The target is a TNase-like domain-containing protein from Pseudomonadota.

Target sequence: MRKILATLLLFLASWCQAEIIHGVVIAVVDGDTITVLDAAHVQHRIRLAGIDAPEKRQAYGQRSKQSLSELVFNHAVEVHTYKRDRYGREIGKVLHNGQDVNLEQIRRGMAWFYRQYERELTKEDRMLYDASEASARLDRVGLWRDELPAPPWEFRHLKQ

Starting minibinder sequence: QSSSSSESSKYLKYYKRRFRELMAENPGGPAMKQLKEILKKMYSKKTDNEEKREFLEEIDANQ

Structure prediction before any mutation:
């Protein structure tokens, strides 16, 4: 009886928020949102943690979606989830062949580091995403070819 | 490109401070290796800025 209770407490104490979803990317909705189909035939809507891609009607919106599709569409991925948002999307880091796809969207200038939601990331990933965005900006890659690109969160406020 | 060099100088103090803080907390983390690589790329460009060269040397010494 007491050994079972102690084991249960250890599981509760070691239970962290991280879940790993394994599946194939069956849809790319936009530059930061995908659908993953797992082996149990459950579809998971995933929002890429810590990034914000240009909106569909924003400059680079279609390029950002295409970039993410090239990285992951029809490929097996691992999704390290943190939580579910109010829309039922799982917020996570997407790995393809061990590579951080969220980071690659930033490195390509296809998404912004979403500082408002940096808590979705470890301290190390916050700095890594920040520096990778700065590097993309300095090298003028992707959306950073525009001199005054509007962030997607500002674009949404302008109701454009 | 001269505007590119000027922009990297804007954030040098911030990245030096943050790099040192993370190195003190978790020097061997998986993201730290990629962070060192990105910072080296940003500050390895030819420059007359001694503070940038000093930071690059600091990153290399902690590889």
């Amino acid at each position: 009886m007491r050994k079972i209770l102690a084991t249960l407490l250890l599981f509760l104490a070691s239970w962290c928020q991280a879940e790993i979803i394994h599946g194939v990317v069956i849809a790319v909705v936009d530059g930061d949102t995908i659908t993953v189909l797992d082996a149990a035939h459950v579809q998971h809507r995933i929002r890429l943690a810590g990034i914000d891609a240009p909106e569909k009607r924003q400059a680079y919106g279609q390029r950002s979606k295409q970039s993410l599709s090239e990285l992951v569409f029809n490929h097996a991925v691992e999704v390290h989830t943190y939580k579910r948002d109010r829309y039922g999307r799982e917020i996570g880091k997407v790995l393809h062949n061990g590579q951080d796809v969220n980071l690659e969207q930033i490195r390509r200038g296809m998404a912004w580091f979403y500082r408002q939601y940096e808590r979705e990331l470890t301290k190390e990933d916050r700095m890594l995403y920040d520096a990778s965005e700065a590097s993309a900006r300095l090298d003028r890659v992707g959306l950073w070819r525009d001199e005054l690109p509007a962030p997607p969160w500002e674009f949404r406020h302008l109701k454009q | 490109q001269s505007s590119s060099s000027s922009e990297s100088s804007k954030y040098l103090k911030y990245y030096k401070r943050r790099f040192r803080e993370l190195m003190a907390e978790n020097p061997g983390g998986p993201a730290m290796k990629q962070l060192k690589e990105i910072l080296k790329k940003m500050y390895s460009k030819k420059t007359d800025n001694e503070e940038k060269r000093e930071f690059l040397e600091e990153i290399d010494a902690n590889q």

All structures and binding effects described here are computed predictions rather than measurements.

## Variant 1: L39I

After L39I, the predicted affinity for the target is much lower. Leu39, on binder helix 2, only grazes target Ala131, yet with isoleucine the binder cannot be placed reliably. So faint a contact does not explain the loss; leucine may instead support the binder's own fold. The starting design remains the current lead.

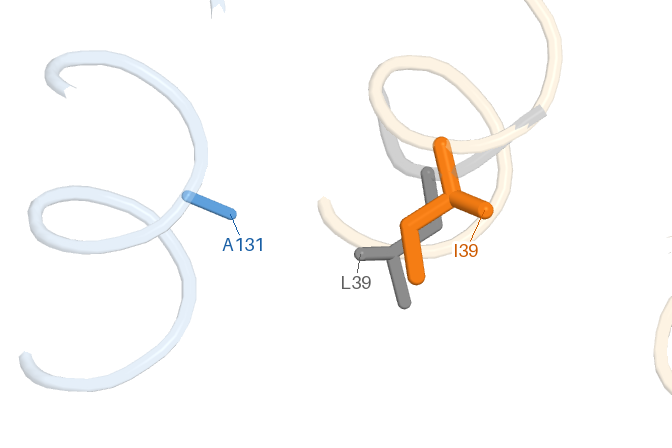
L39I beside target Ala131, with the old side chain gray, the new one orange and the target's residues blue. Only one of the repeated predictions is pictured each time, with dashes for its possible hydrogen bonds; a bond that most other predictions lack is treated as absent in the text.

## Variant 2: K46Y

Per the model, binding after K46Y moves upward. Lys46, in a binder loop, has no steady partner on the target. Tyrosine rests against target Leu138 and hydrogen-bonds to its backbone and to target Asp139. A ring with a polar tip probably suits this pairing of greasy and polar neighbors. The variant becomes the current lead.

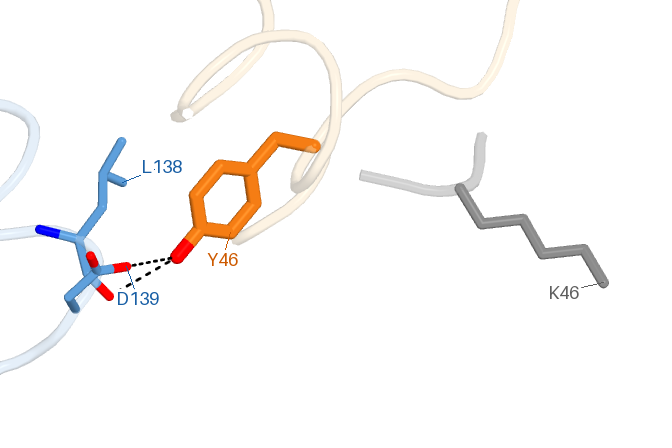
K46Y with target Leu138 and Asp139.

## Variant 3: M42R

The predicted effect of M42R on binding is a large reduction. Met42, on binder helix 2, lies against target Ser135, whereas the arginine variant has no convincing bound arrangement. With the surrounding binder residues as they are, a long, charged side chain may be hard to accommodate. The swap is dropped.

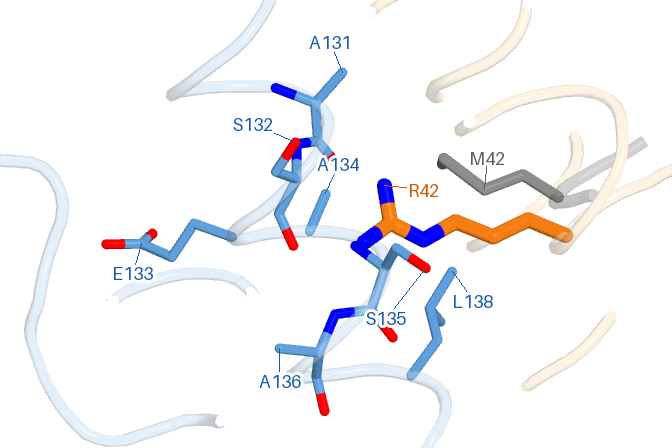
M42R near target Ala131, Ala134, Ser135 and Leu138.

## Variant 4: Y11I and R18Y

After Y11I and R18Y, both on binder helix 1, the computed affinity is lower. Ile11 keeps the tyrosine's contact with target Leu138 but loses Ala134. Tyr18 meets target Met127, as arginine does, and adds packing and a hydrogen bond with target Asp130. Added contacts thus guarantee no gain. Neither swap can be blamed alone, and neither is kept.

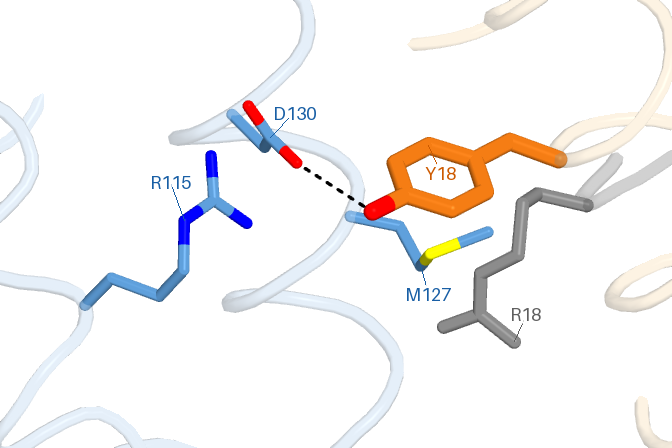
R18Y with target Arg115, Met127 and Asp130.

## Variant 5: M32G and Y46K

Modelled binding after M32G and Y46K moves sharply downward, and the binder's placement becomes uncertain. Y46K removes the tyrosine that engages target Leu138 and Asp139. Binder Met32 merely brushes target Glu124, but flexible glycine could loosen helix 2, so both swaps may contribute. The current lead stands.

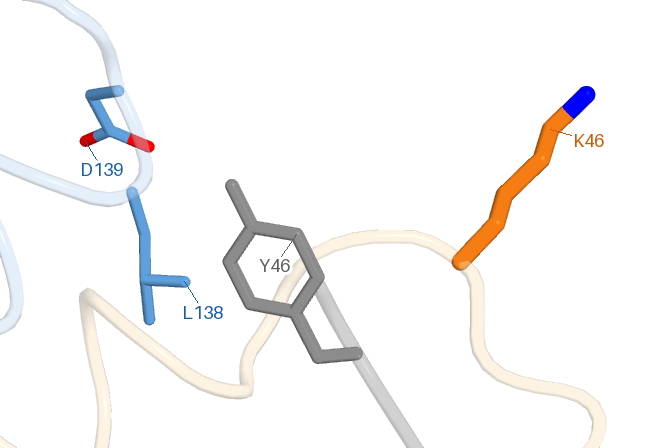
Y46K with target Leu138 and Asp139.

## Variant 6: L39V and K41E

The effect of L39V with K41E is a steep reduction in predicted binding, with no dependable complex. Binder Lys41 forms a salt bridge with target Asp139, which glutamate would be expected to repel. Valine at binder position 39, near target Ala131, is smaller than leucine and less suited to a helix. Either could hurt, and both are discarded.

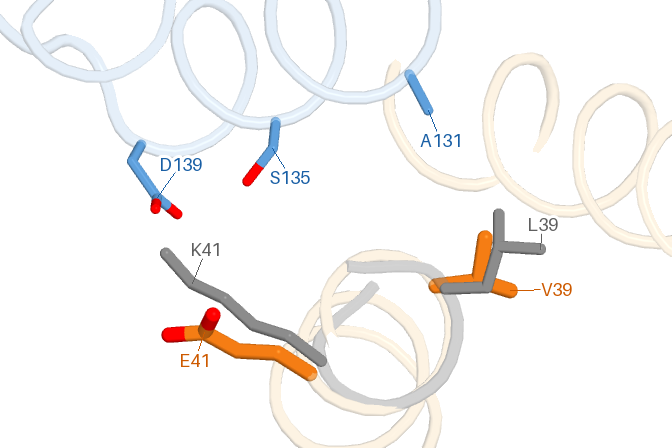
K41E and L39V with target Ala131, Ser135 and Asp139.

## Variant 7: M42L

After M42L, the predicted affinity is about the same. Leucine preserves methionine's packing against target Ser135 and also reaches Ala134, while binder Tyr11 loses touch with target Leu138. One medium-sized hydrophobic side chain apparently substitutes for another. The current lead keeps Met42.

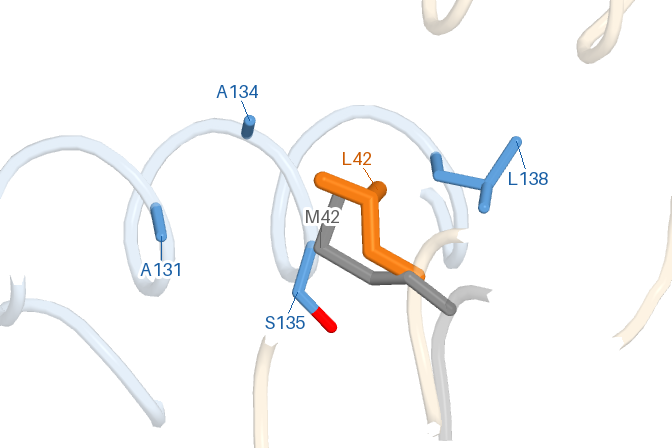
M42L with target Ala131, Ala134, Ser135 and Leu138.

## Variant 8: Y15V

Per the model, binding after Y15V falls far below that of the current lead. Tyr15, on binder helix 1, spreads over target Met127, Asp130, Ala131 and Ala134 and hydrogen-bonds to Asp130. With valine, no trustworthy placement emerges. This short, branched side chain probably reaches the target helix poorly, and it is not adopted.

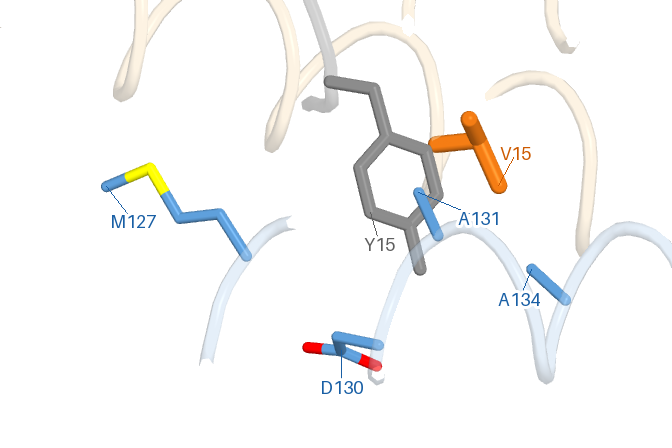
Y15V with target Met127, Asp130, Ala131 and Ala134.

## Variant 9: L39W

The computed effect of L39W on binding is a large reduction. Leucine's light touch on target Ala131 gives way to an unresolved binding mode. Bulky tryptophan may crowd the binder's helices, and the earlier isoleucine result also suggests that shape matters here beyond hydrophobicity. Binder Leu39 stays.

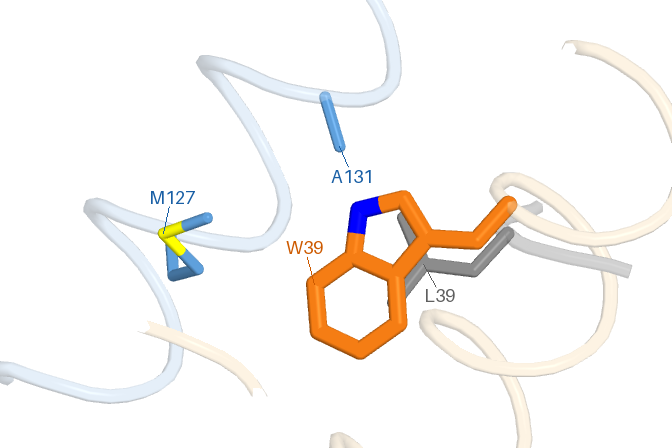
L39W with target Met127 and Ala131.

## Variant 10: Q34K and L35G

After Q34K and L35G, the expected affinity is much lower, and the binder has no well-defined seat. On helix 2 of the current lead, Gln34 contacts target Leu128, and Leu35 covers target Met127 and Leu128. Glycine would strip away hydrophobic cover and could weaken the helix, though lysine's share is unknown. Both swaps are dropped.

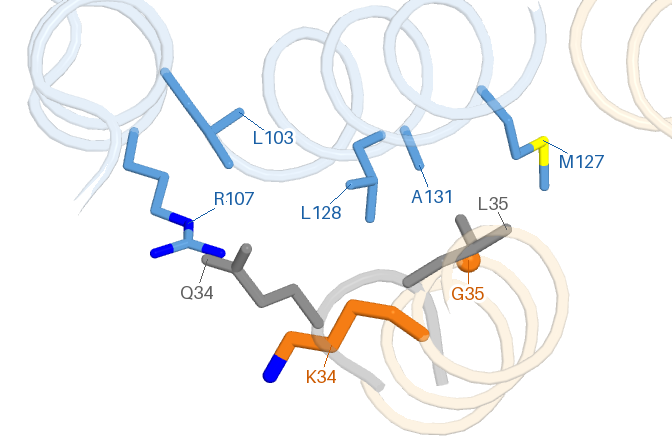
L35G and Q34K with target Leu103, Arg107, Met127, Leu128 and Ala131.

## Variant 11: N26S

Modelled binding after N26S moves upward. At this binder loop position, asparagine and serine both touch and hydrogen-bond to target Glu124. Elsewhere, binder Ser8 gains contact with target Leu138, and binder Tyr11 loses target Ala134. The contacts do not clearly explain the gain, though the smaller residue may fit the loop better. Ser26 joins the current lead.

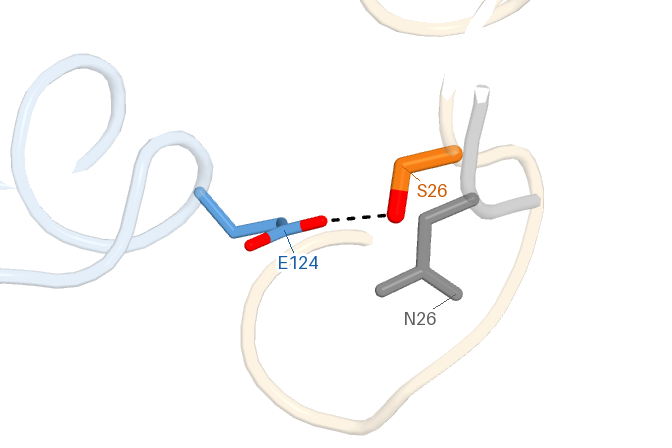
N26S with target Glu124.

## Variant 12: E25F and M42R

The predicted effect of E25F with M42R is a large reduction in binding, leaving no credible complex. Phenylalanine cannot replace the salt bridge between Glu25, on binder helix 1, and target Lys123. However, M42R, beside target Ser135, is damaging by itself in variant 3, so the cost of losing that bridge is unclear. The current lead is unchanged.

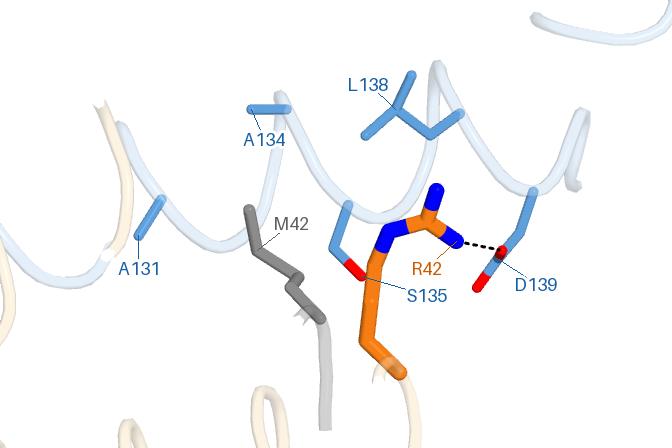
M42R with target Ala131, Ala134, Ser135, Leu138 and Asp139.

## Variant 13: S8A and M42R

After S8A and M42R, the computed affinity is far lower, again without a reliable placement. In the current lead, Ser8 on helix 1 touches target Leu138, and Met42 touches target Ser135. Alanine is a mild, helix-friendly change, so arginine is the likelier cause, given variant 3. Neither swap carries forward.

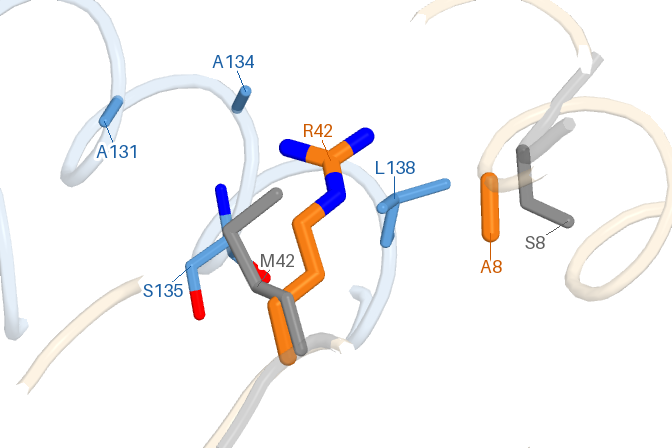
M42R and S8A with target Ala131, Ala134, Ser135 and Leu138.

## Variant 14: Y11Q and T47S

Per the model, binding after Y11Q and T47S rises. Binder Tyr11 leans on target Leu138, whereas glutamine only skims that residue and Ala134. Binder loop position 47 makes no lasting target contact as either threonine or serine. These contacts do not account for the improvement, and the swaps enter the current lead together, with neither singled out.

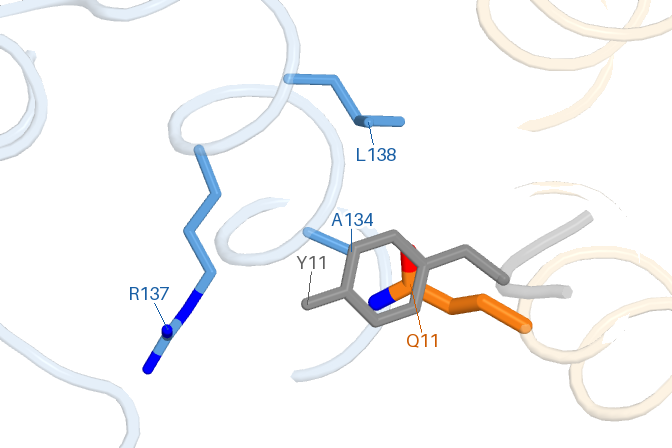
Y11Q with target Ala134, Arg137 and Leu138.

## Variant 15: Y15L and M42R

The effect of Y15L with M42R on predicted binding is an improvement. The binder shifts on the target. Its Leu15 gives up tyrosine's contacts with target Met127 and Asp130 and sits over Ala131, Ala134 and Ser135, while binder Tyr14 picks up a hydrogen bond to Asp130. Where Met42 rests on target Ala134 and Ser135, Arg42 hydrogen-bonds to target Ser135 and the Arg107 backbone and touches Asp139, despite Arg107's nearby positive charge.

Every earlier variant with M42R fares badly, and all of them retain Tyr15. The smaller leucine plausibly permits a new seating in which arginine finds partners. The pair passes into the current lead.

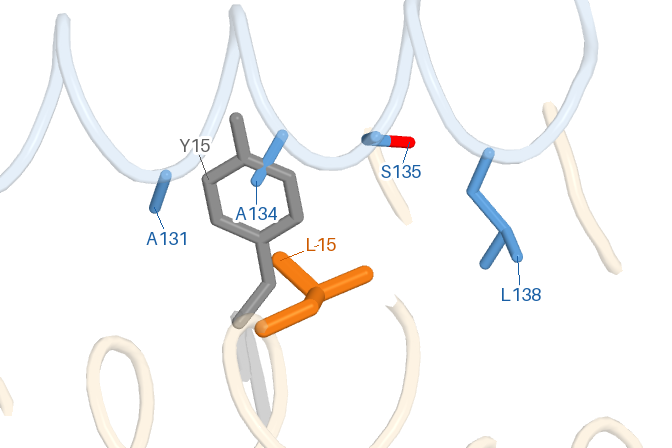
Y15L with target Ala131, Ala134, Ser135 and Leu138.

## Variant 16: Q34D and R42E

After Q34D and R42E, the predicted affinity is much lower, and the binder shifts again. Binder Gln34 packs against target Leu103 and Leu128, but the shorter aspartate scarcely reaches Leu128. Binder Glu42 still hydrogen-bonds to target Ser135, yet loses the bond to the Arg107 backbone and brings negative charge near target Asp139. Lost packing and repulsion may both matter. The current lead holds.

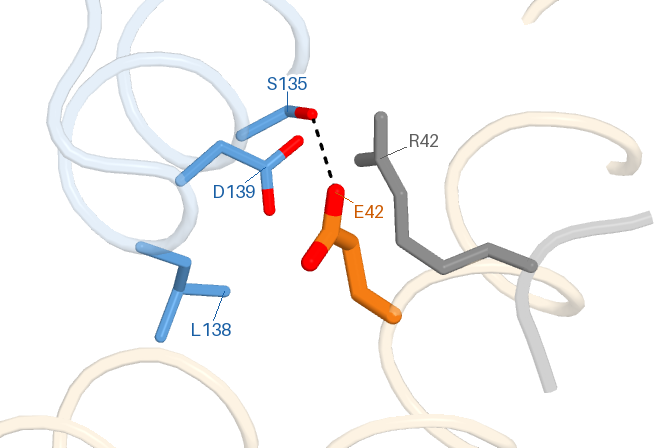
R42E with target Ser135, Leu138 and Asp139.

## Variant 17: R42Y

Modelled binding after R42Y moves steeply downward. Tyrosine hydrogen-bonds to target Arg107 and packs against it and Asp139, but lacks arginine's bonds to Ser135 and the Arg107 backbone. Binder Tyr43 also loses its contacts with target Ser135 and Asp139, and binder Lys52 loses its salt bridge to Asp139. The rigid, neutral ring seems to disrupt a wider polar network, so Arg42 stays.

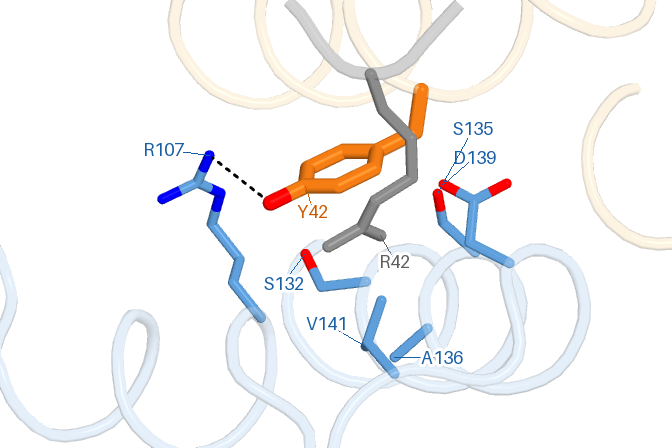
R42Y with target Arg107, Ser135 and Asp139.

## The resulting design

The best design is variant 15, which carries Y11Q, Y15L, N26S, M42R, K46Y and T47S and is predicted to bind far better than the start.

Final sequence: QSSSSSESSKQLKYLKRRFRELMAESPGGPAMKQLKEILKKRYSKYSDNEEKREFLEEIDANQ

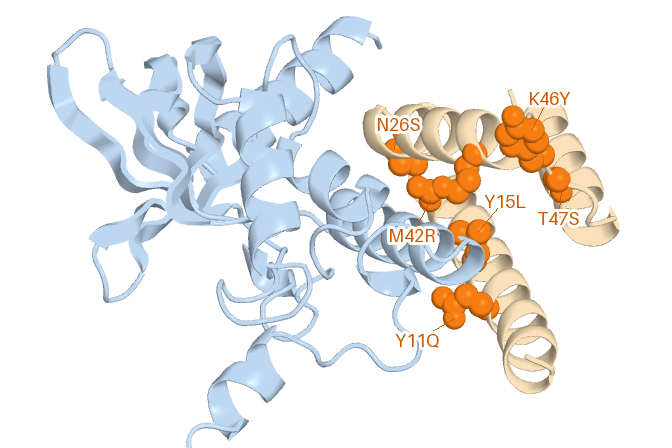
The whole final complex, with the target pale blue, the binder pale orange and side chains that differ from the start as orange spheres.

The predictions favor hydrophobic cover along the target helix from Met127 to Leu138, supplied by binder Leu12, Leu15, Leu22 and Leu35, with binder Gln34 and Ile38 reaching target Leu103. Complementary polar groups surround this patch: binder Glu25 pairs with target Lys123, binder Tyr14 and Arg18 with target Asp130, and binder Gln11 with the backbone of target Ala134. Binder Arg42, Tyr43 and Lys52 gather around target Ser135 and Asp139, although Arg42 is favored only alongside Leu15. In the binder's loops, Ser26 and Tyr46 each help when introduced, though neither is a main contact in the final complex.

The predictions disfavor replacing binder Leu39, placing valine at position 15, combining Arg42 with Tyr15, or exchanging Arg42 for tyrosine. Less certainly, since the evidence comes from paired swaps, they also argue against glycine in binder helix 2 and acidic side chains facing target Asp139.